Residue Edits in a Minibinder for a DUF982 Domain-Containing Protein

The target is a DUF982 domain-containing protein from Mesorhizobium, and its sequence is: MQDAFFAVPIIVETEITGEFRALSSASEAAIFMMERWPESRGPRFQAALQACTGLLSIAEHVENARRAFLTAAKEAGLNVKSVCKGRCSIAPLS
The binder is an 85-residue minibinder, and its starting sequence is: NHKSEKFSKKIRKLFKEFIKDLKNYKKDPKSKKAKKALKNIAERFIDAMDEFLDEFKDTKKKSEKRKREIYEELKEMIKKFLKKL

Computed backbone of the complex, before any changes:
Amino acid sequence: MQDAFFAVPIIVETEITGEFRALSSASEAAIFMMERWPESRGPRFQAALQACTGLLSIAEHVENARRAFLTAAKEAGLNVKSVCKGRCSIAPLS
Amino acid sequence: NHKSEKFSKKIRKLFKEFIKDLKNYKKDPKSKKAKKALKNIAERFIDAMDEFLDEFKDTKKKSEKRKREIYEELKEMIKKFLKKL
Repeated sequence: MQDAFFAVPIIVETEITGEFRALSSASEAAIFMMERWPESRGPRFQAALQACTGLLSIAEHVENARRAFLTAAKEAGLNVKSVCKGRCSIAPLS
Repeated sequence: NHKSEKFSKKIRKLFKEFIKDLKNYKKDPKSKKAKKALKNIAERFIDAMDEFLDEFKDTKKKSEKRKREIYEELKEMIKKFLKKL
């Protein structure tokens, strides 16, 4: 297994209103944090980035990284969903 | 815009290689080969982030300022991790 996949993808709105990105793995979440995070990061950003990148000394369960991302995202005011229903526009990863 | 995208593509590529070598190291932390590979890719990843930091050091765009701040934090996290190896 090469990547840590979430059981349920994170659906997060980008800086472009109405555009959502599906994050299916810790590495995709980390890339979103590095490239698309809002200006106000909040104090939980650092812990979430460490969890999603795997820069912890012990093995971390992928769902802990998912939870850390969601906590940091909500703190930063990001619009986050567990599932995209209907009219969401999901942009592909570049 | 095209300039920023060029840096982002390089950073994403090196990040993915860094994560791969980090996983390999965690599977066998006693391997000198895995540790050396991890240190090598981490240095190149840091260098790529430094290239962005240098290129956009005087930027007025909020999105680029935000990326600069995040790359600074990520560099420090990686450096701290590498000191423990």
The structures and the binding outcomes below were all computed from predicted complexes; none was measured.

The first round combined Phe15→Tyr/Phe45→Ser/Arg66→Lys. With these edits, the binder was expected to bind far less tightly. Phe15, on the binder's first helix, had packed against the target's Ser27, Ala30, Ile31, Met34 and Thr53. Phe45, on the second helix, only grazed Met34, while Arg66, on the third, hydrogen-bonded to the backbone of the target's Glu35 and Trp37. The variant was no longer placed reliably against the target, so its contacts cannot show which edit did the harm. The starting design remained the best so far.

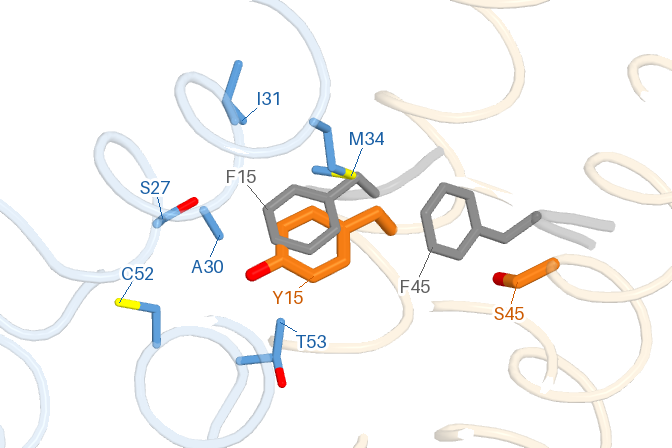
Close-up of Phe15→Tyr and Phe45→Ser, with the old side chains in gray, the new ones in orange and the target's Ser27, Ala30, Ile31, Met34, Cys52 and Thr53 in blue. The close-ups each come from a single predicted structure, whose polar contacts are dashed; the text goes by what most predictions agree on, which may be fewer bonds.

The next round tried Lys23→Gln/Ile70→Thr. Our model suggested that the pair enhances recognition of the target, and both edits were carried forward. On helix 1, Lys23 gave up a salt bridge with the target's Asp3 and a hydrogen bond to the backbone of Gln2, and Gln23 made no lasting contact in their place. On helix 3, Ile70 had packed on Met34, Arg41 and Phe45. Thr70 kept Met34 and Phe45 and added hydrogen bonds to Arg41 and to the backbone of Met33. A small side chain that is partly polar probably suits this mixed surface, though the two edits were not separated.

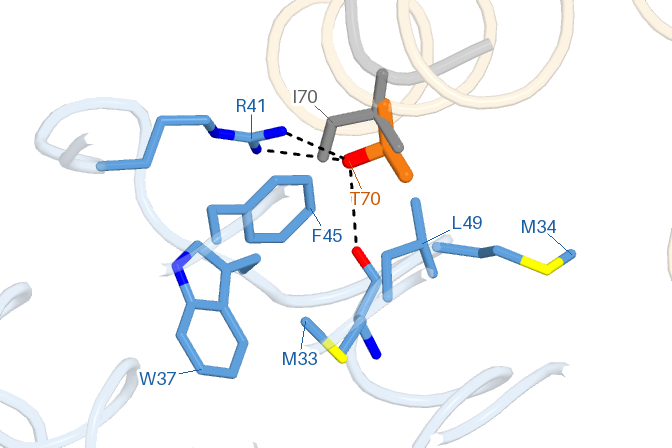
Close-up of Ile70→Thr, with the target's Met33, Met34, Trp37, Arg41, Phe45 and Leu49.

Phe15→Gln/Ile19→Lys/Phe81→Tyr on the target: probable impairment, of plain size. Gln15 kept only Met34 out of the five target residues that Phe15 had touched. Lys19, also on helix 1, exchanged packing on Thr53 for a salt bridge with Asp3 and a hydrogen bond to the backbone of Cys52. On helix 3, Tyr81 still packed on Leu55. The likeliest reason is the lost packing at position 15, which the new polar contacts did not appear to repay. The best design so far was unchanged.

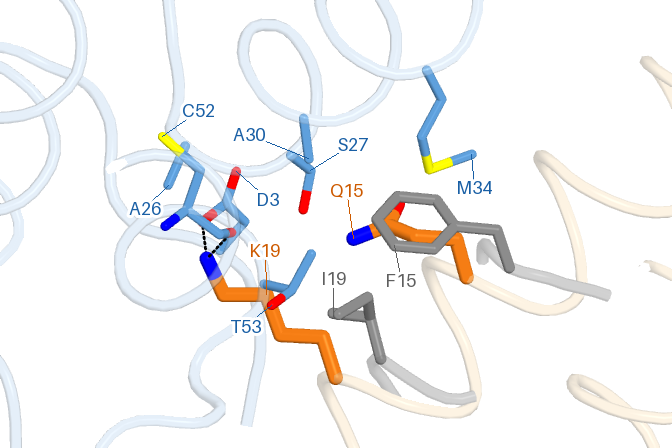
Close-up of Phe15→Gln and Ile19→Lys, with the target's Asp3, Ala26, Ser27, Ala30, Met34, Cys52 and Thr53.

Here Lys67→Asp/Glu73→Leu was examined, both on helix 3. Binding to the target was predicted to be greatly diminished by it. Lys67 had packed on the target's Glu35; Asp67 instead formed a salt bridge with Arg41. Glu73 had held Arg41 in a salt bridge and packed on Phe45, whereas Leu73 packed on Gln46. The whole binder also shifted, and Arg12 lost its salt bridge with Glu35 while Lys16 gained one. With so much moving at once, neither edit can be singled out, and the best design so far stood.

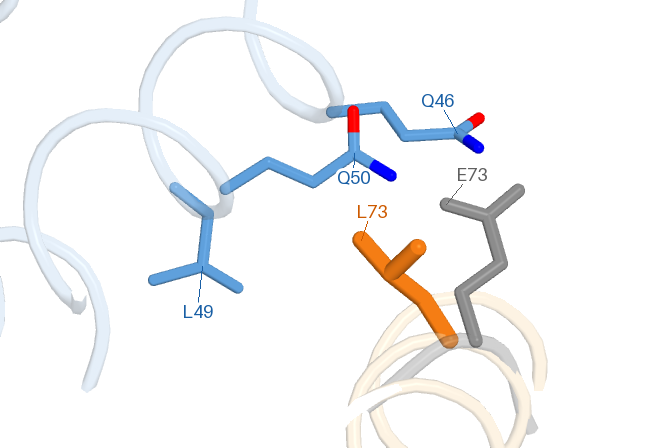
Close-up of Glu73→Leu, with the old binder laid onto the new pose and the target's Gln46, Leu49 and Gln50 shown.

If Ile11→Val/Leu74→Gln were tested, it should come out far behind the running best. Residue 11, on helix 1, made no lasting contact with the target before or after. Leu74, on helix 3, packed on the target's Met34 and Leu49, and Gln74 still reached both. A polar side chain is probably a poor match for two such greasy neighbors, even where contact survives. Elsewhere, Phe18 moved its packing from Leu55 to Thr53. The pair was not kept.

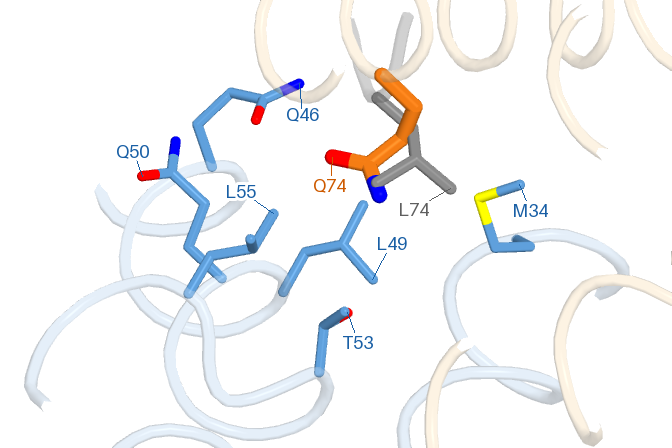
Close-up of Leu74→Gln, with the target's Met34, Gln46, Leu49, Gln50, Thr53 and Leu55.

The following round made Gln23→Asn/Leu85→Asn. With these edits, the binder was expected to bind more tightly, and both were carried forward. Neither residue had made lasting contact before. Afterward Asn23, on helix 1, lightly touched the target's Gln2, and Asn85, in the loop at the binder's end, lightly touched Ile58. Larger changes came elsewhere: Leu22 packed on Leu55 and Lys62 formed a salt bridge with Glu39, while Arg66 lost its packing on Trp37. The direct contacts are too slight to explain the gain.

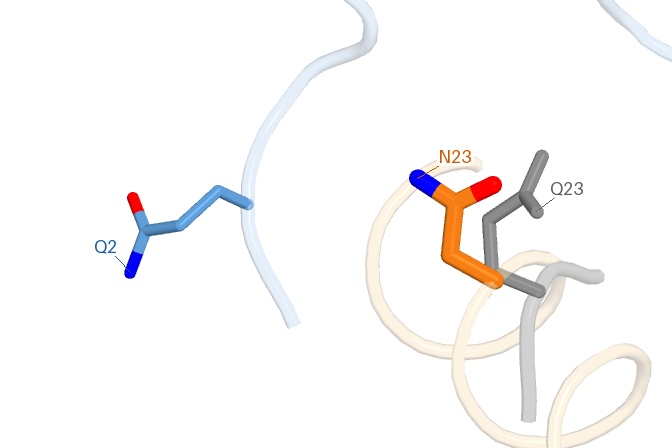
Close-up of Gln23→Asn, with the target's Gln2.

Another round joined Ile19→Val/Lys20→Pro/Glu73→Leu. Our model suggested that this set enhances recognition of the target, and all three edits were carried forward. On helix 1, Val19 packed on the target's Ser27 where Ile19 had packed on Thr53, and Pro20 packed on Gln2 where Lys20 had only brushed Met1. On helix 3, Leu73 lost Glu73's salt bridge with Arg41 but packed on Phe45 and Gln46. Leucine probably suits the aromatic face of Phe45 better than a charged side chain does, although the gain belongs to the set as a whole.

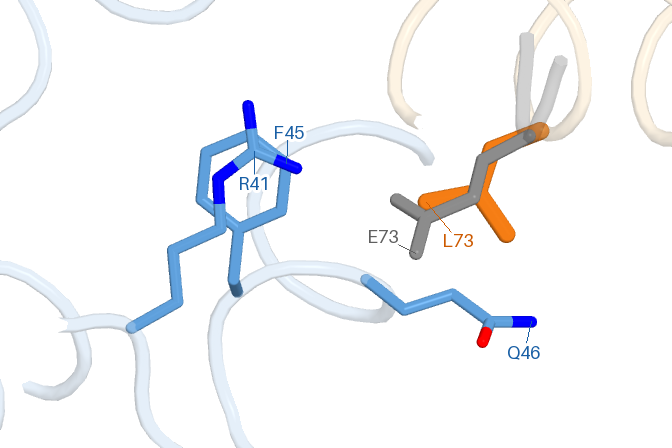
Close-up of Glu73→Leu, with the target's Arg41, Phe45 and Gln46.

Glu69→Arg/Met77→Ile on the target: probable wash. Both residues lie on helix 3. Glu69 had only skimmed the target's Arg41, and Arg69 packed on it despite the like charge. Met77 had packed on Gln46, Leu49, Gln50 and Leu55; Ile77 lost Gln46 and kept the rest. Keeping a greasy side chain at position 77 may be why little changed. The best design so far kept Glu69 and Met77.

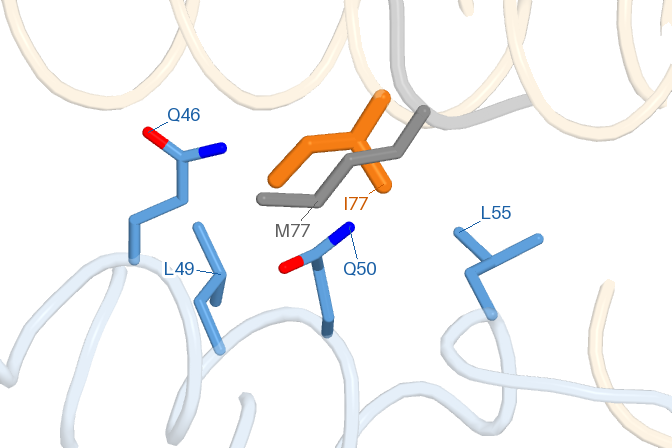
Close-up of Met77→Ile, with the target's Gln46, Leu49, Gln50 and Leu55.

Here Phe15→Arg/Val19→Thr was examined. Binding to the target was predicted to be greatly diminished by it. Arg15 still packed on all five target residues that Phe15 had touched, and even added a hydrogen bond to the backbone of Cys52. Thr19 lost Val19's packing on Ser27 and merely grazed Gln2. A likely reason is that a charged side chain is costly to bury beside Ala30, Ile31 and Met34, though Val19→Thr may have contributed. Neither edit was kept.

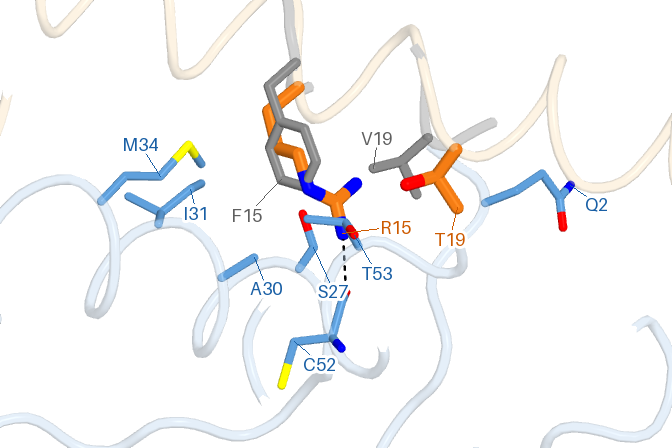
Close-up of Phe15→Arg and Val19→Thr, with the target's Gln2, Ser27, Ala30, Ile31, Met34, Cys52 and Thr53.

If Arg66→Ala/Met77→Leu were tested, it should come out far behind the running best. By this stage Arg66 packed on the target's Glu39 and hydrogen-bonded to its backbone, and alanine is too short to do the same. Met77 packed on Gln46, Leu49, Gln50 and Leu55. The model gave no trustworthy placement for the variant, so the fate of these contacts is unknown and the blame cannot be divided. The best design so far was unchanged.

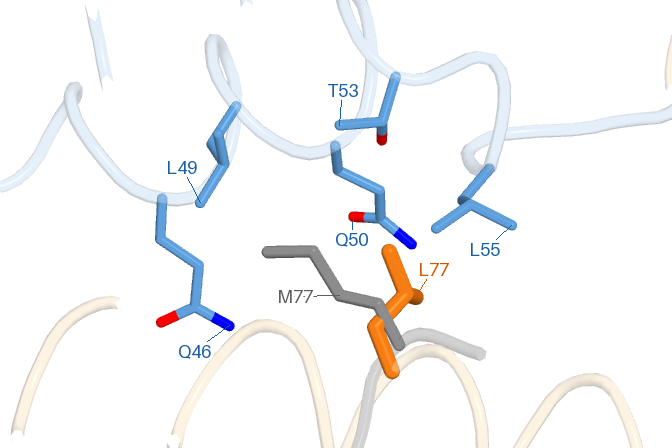
Close-up of Met77→Leu, with the variant laid onto the earlier design's pose and the target's Gln46, Leu49, Gln50, Thr53 and Leu55 shown.

Next came three edits on helix 1, Arg12→Gln/Pro20→Arg/Leu22→Phe. With them, the binder was expected to bind far less tightly. Gln12 still packed on the target's Ile31 and Glu35 but lost Arg12's salt bridge with Glu35, which Lys67 took up instead. Arg20 lost Pro20's contact with Gln2, while Phe22 packed on Gly54 and Leu55 just as Leu22 had. Lys26 also lost its hydrogen bonds to the backbone of Gly54 and Ser57. That loss may matter, but the contacts do not show which edit caused it. None was kept.

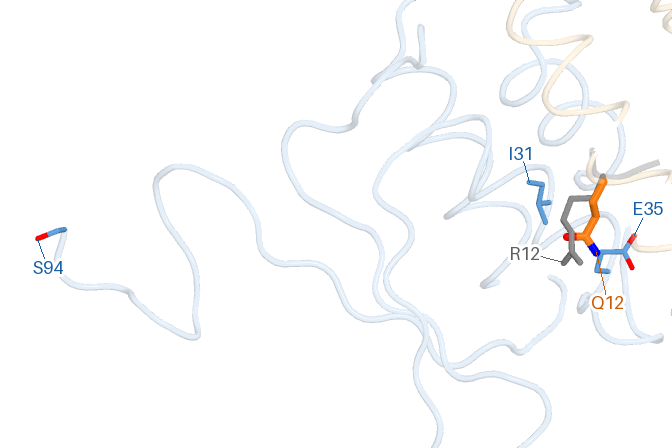
Close-up of Arg12→Gln, with the target's Ile31, Glu35 and Ser94.

The next pair was Phe15→Lys/Asn23→Leu. Our model suggested that it severely hinders recognition of the target. Lys15 packed only on the target's Thr53, giving up Ser27, Ala30, Ile31 and Met34. Asn23 had come to hydrogen-bond to the backbone of Gln2, and Leu23, which cannot do so through its side chain, made no lasting contact. The lost packing at position 15 probably weighed heavily, but the share due to position 23 is unknown. The best design so far stood.

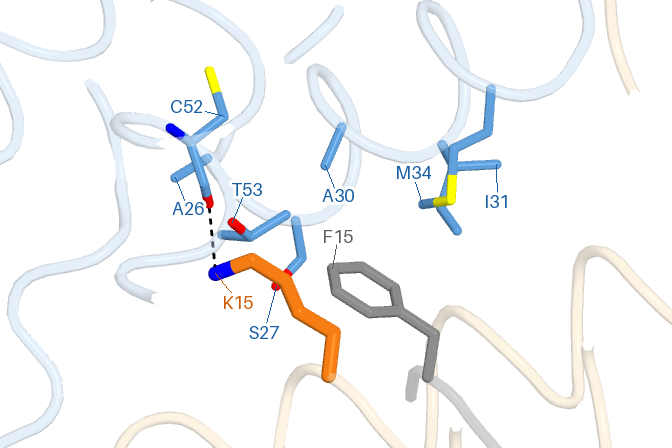
Close-up of Phe15→Lys, with the target's Ala26, Ser27, Ala30, Ile31, Met34, Cys52 and Thr53.

Arg12→Leu/Phe15→Tyr on the target: probable wash. Leu12 kept the packing on the target's Ile31 and Glu35 without the salt bridge, and Lys67 formed one with Glu35 instead. Tyr15 packed on the same five residues as Phe15. Tyrosine is also aromatic and close in size, which probably explains why it was tolerated here. The best design so far retained Arg12 and Phe15.

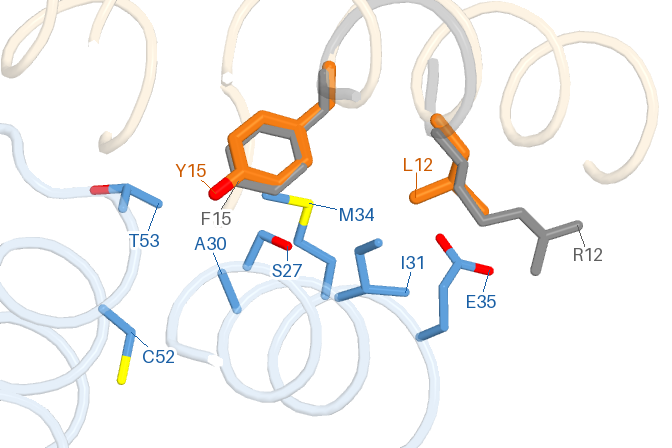
Close-up of Phe15→Tyr and Arg12→Leu, with the target's Ser27, Ala30, Ile31, Met34, Glu35, Cys52 and Thr53.

Here Arg12→Tyr/Val19→Thr was examined. Binding to the target was predicted to be plainly diminished by it. Tyr12 made no lasting contact, so the packing on the target's Ile31 and Glu35 was lost, although Lys67 again formed a salt bridge with Glu35. Thr19 gave up Ser27 and only touched Gln2 in passing. The loss of packing at both positions is a reasonable explanation, but their shares cannot be told apart. Neither edit was kept.

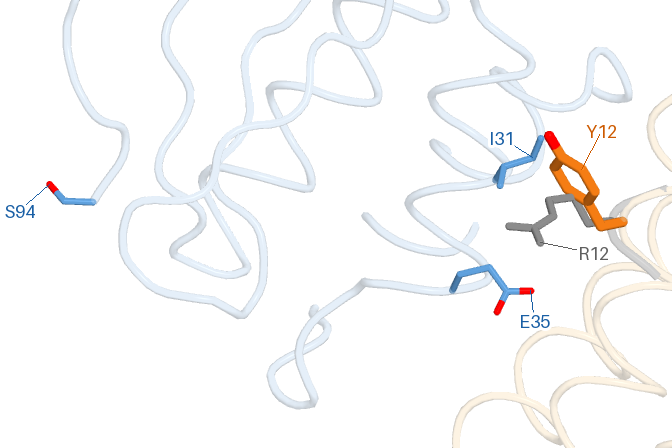
Close-up of Arg12→Tyr, with the target's Ile31, Glu35 and Ser94.

If Phe18→Leu/Glu69→Pro/Ile78→Arg were tested, it should come out far behind the running best. Phe18, on helix 1, and Ile78, on helix 3, both packed on the target's Leu55, while Glu69 barely met Arg41. No dependable arrangement was predicted for the variant. Proline tends to disrupt a helix, so Glu69→Pro may have damaged helix 3 itself, but the other two edits are not cleared. The best design so far was unchanged.

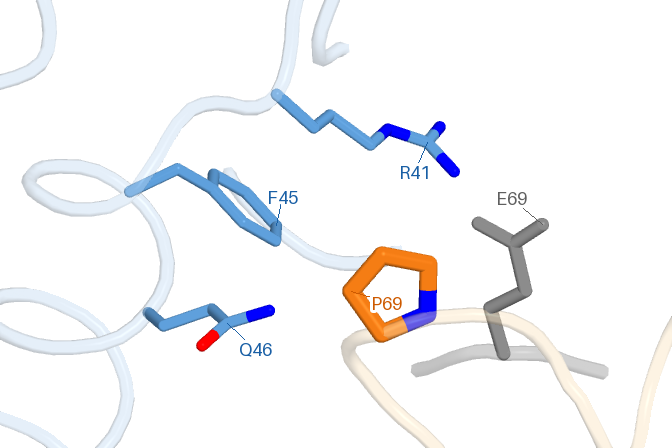
Close-up of Glu69→Pro, with the target's Arg41, Phe45 and Gln46.

Another helix 1 set followed, Arg12→Gln/Lys16→His/Pro20→Ser. With it, the binder was expected to bind less tightly. Gln12 kept its packing on the target's Ile31 and Glu35 but not the salt bridge. His16 still packed on Ile31 but lost Lys16's hydrogen bond to the backbone of Ser94, and Ser20 lost Pro20's contact with Gln2. Lys62 and Arg66 gained salt bridges with Glu39, which evidently did not make up the difference. The contacts do not rank the three losses, and none of the edits was kept.

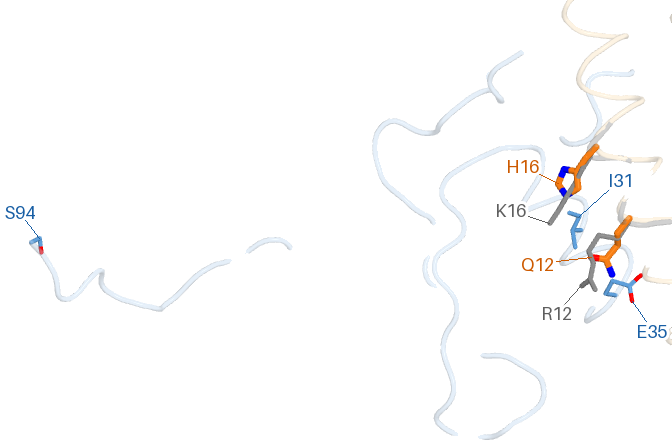
Close-up of Arg12→Gln and Lys16→His, with the target's Ile31, Glu35 and Ser94.

The next set was Val19→Ala/Leu22→Ile/Leu73→Asp. Our model suggested that it plainly hinders recognition of the target. Ala19 scarcely reached the target's Ser27, and Ile22 kept Leu55 but lost Gly54. Asp73 gained a salt bridge with Arg41 and a hydrogen bond to Gln46, yet lost Leu73's packing on Phe45. Polar contacts at position 73 probably did not repay that loss, though the smaller side chain at position 19 may also have cost something. The best design so far stood.

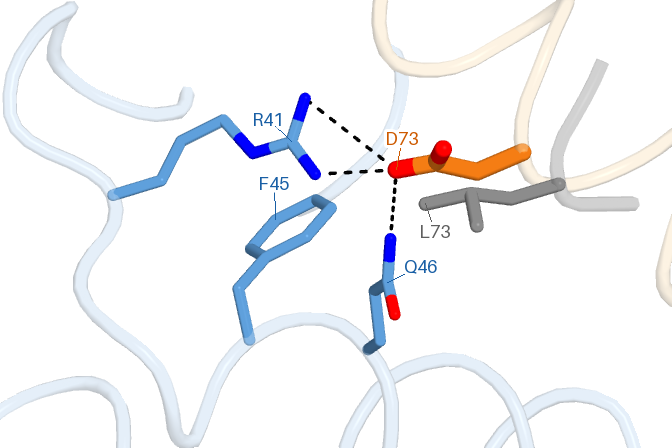
Close-up of Leu73→Asp, with the target's Arg41, Phe45 and Gln46.

Pro20→Ile/Asn24→Gln on the target: probable wash. Both residues lie near the end of helix 1. Pro20 had packed on the target's Gln2 and Asn24 had lightly touched it; neither replacement made lasting contact. Leu22 also lost its packing on Leu55. These contacts probably contribute little, since losing them together changed so little. Neither edit was adopted.

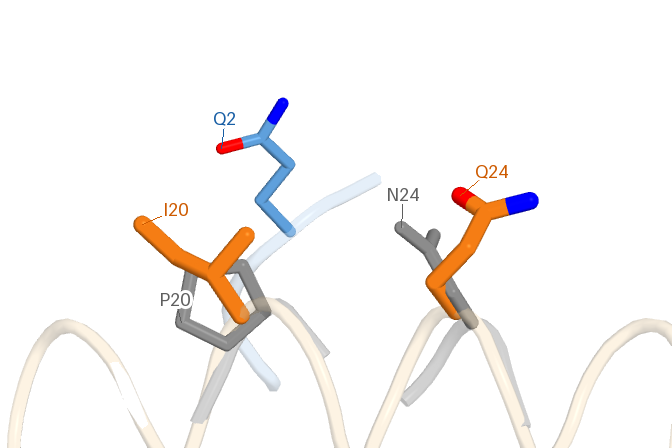
Close-up of Pro20→Ile and Asn24→Gln, with the target's Gln2.

The best design overall was therefore the one reached with Ile19→Val/Lys20→Pro/Glu73→Leu, which also carries Lys23→Asn, Ile70→Thr and Leu85→Asn relative to the start. It was predicted to bind far better than the starting design, and its sequence is: NHKSEKFSKKIRKLFKEFVPDLNNYKKDPKSKKAKKALKNIAERFIDAMDEFLDEFKDTKKKSEKRKRETYELLKEMIKKFLKKN

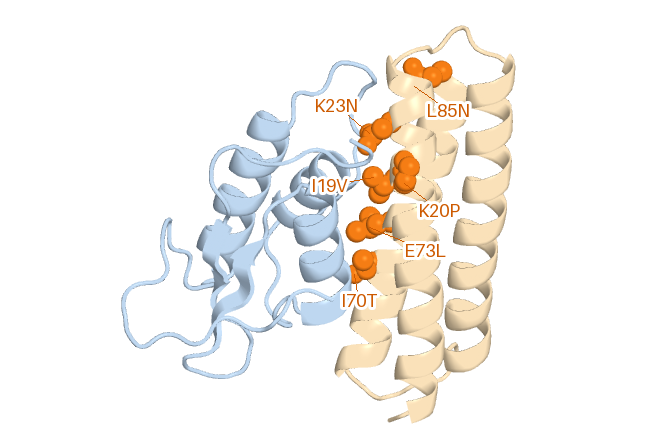
The whole final complex, with the target in pale blue, the binder in pale orange and the side chains that differ from the start as orange spheres.

The predictions favor a binder that lays two helices, its first and third, across this target. Position 15 carries the clearest lesson. It faces the target's Ser27, Ala30, Ile31, Met34 and Thr53 and favors a large aromatic side chain: tyrosine was tolerated in one pairing, while every set that put glutamine, arginine or lysine there fell behind. Position 74, against Met34 and Leu49, appears to want a greasy side chain, since its glutamine variant fell far behind alongside a change that touched nothing. Position 73 seems to favor leucine against Phe45 and Gln46, but leucine also appeared in one losing set, so its surroundings matter. Threonine at position 70 suits a spot where Met34 and Phe45 lie close to Arg41.

Position 12 needs packing on Ile31 and Glu35 more clearly than it needs a charge, because leucine held level when Lys67 could pair with Glu35. Packing alone was no guarantee, as both sets containing glutamine there lost ground. At position 77, isoleucine was tolerated; the leucine variant failed only in company with the loss of Arg66. Arg66 itself is best left alone, since both sets that changed it fell far behind, though neither isolates it. Position 20 is more forgiving, having accepted isoleucine in place of proline. The predictions advise against placing charged or polar groups in the pocket around position 15, against trading greasy packing for a new salt bridge, and, more tentatively, against proline in the middle of helix 3.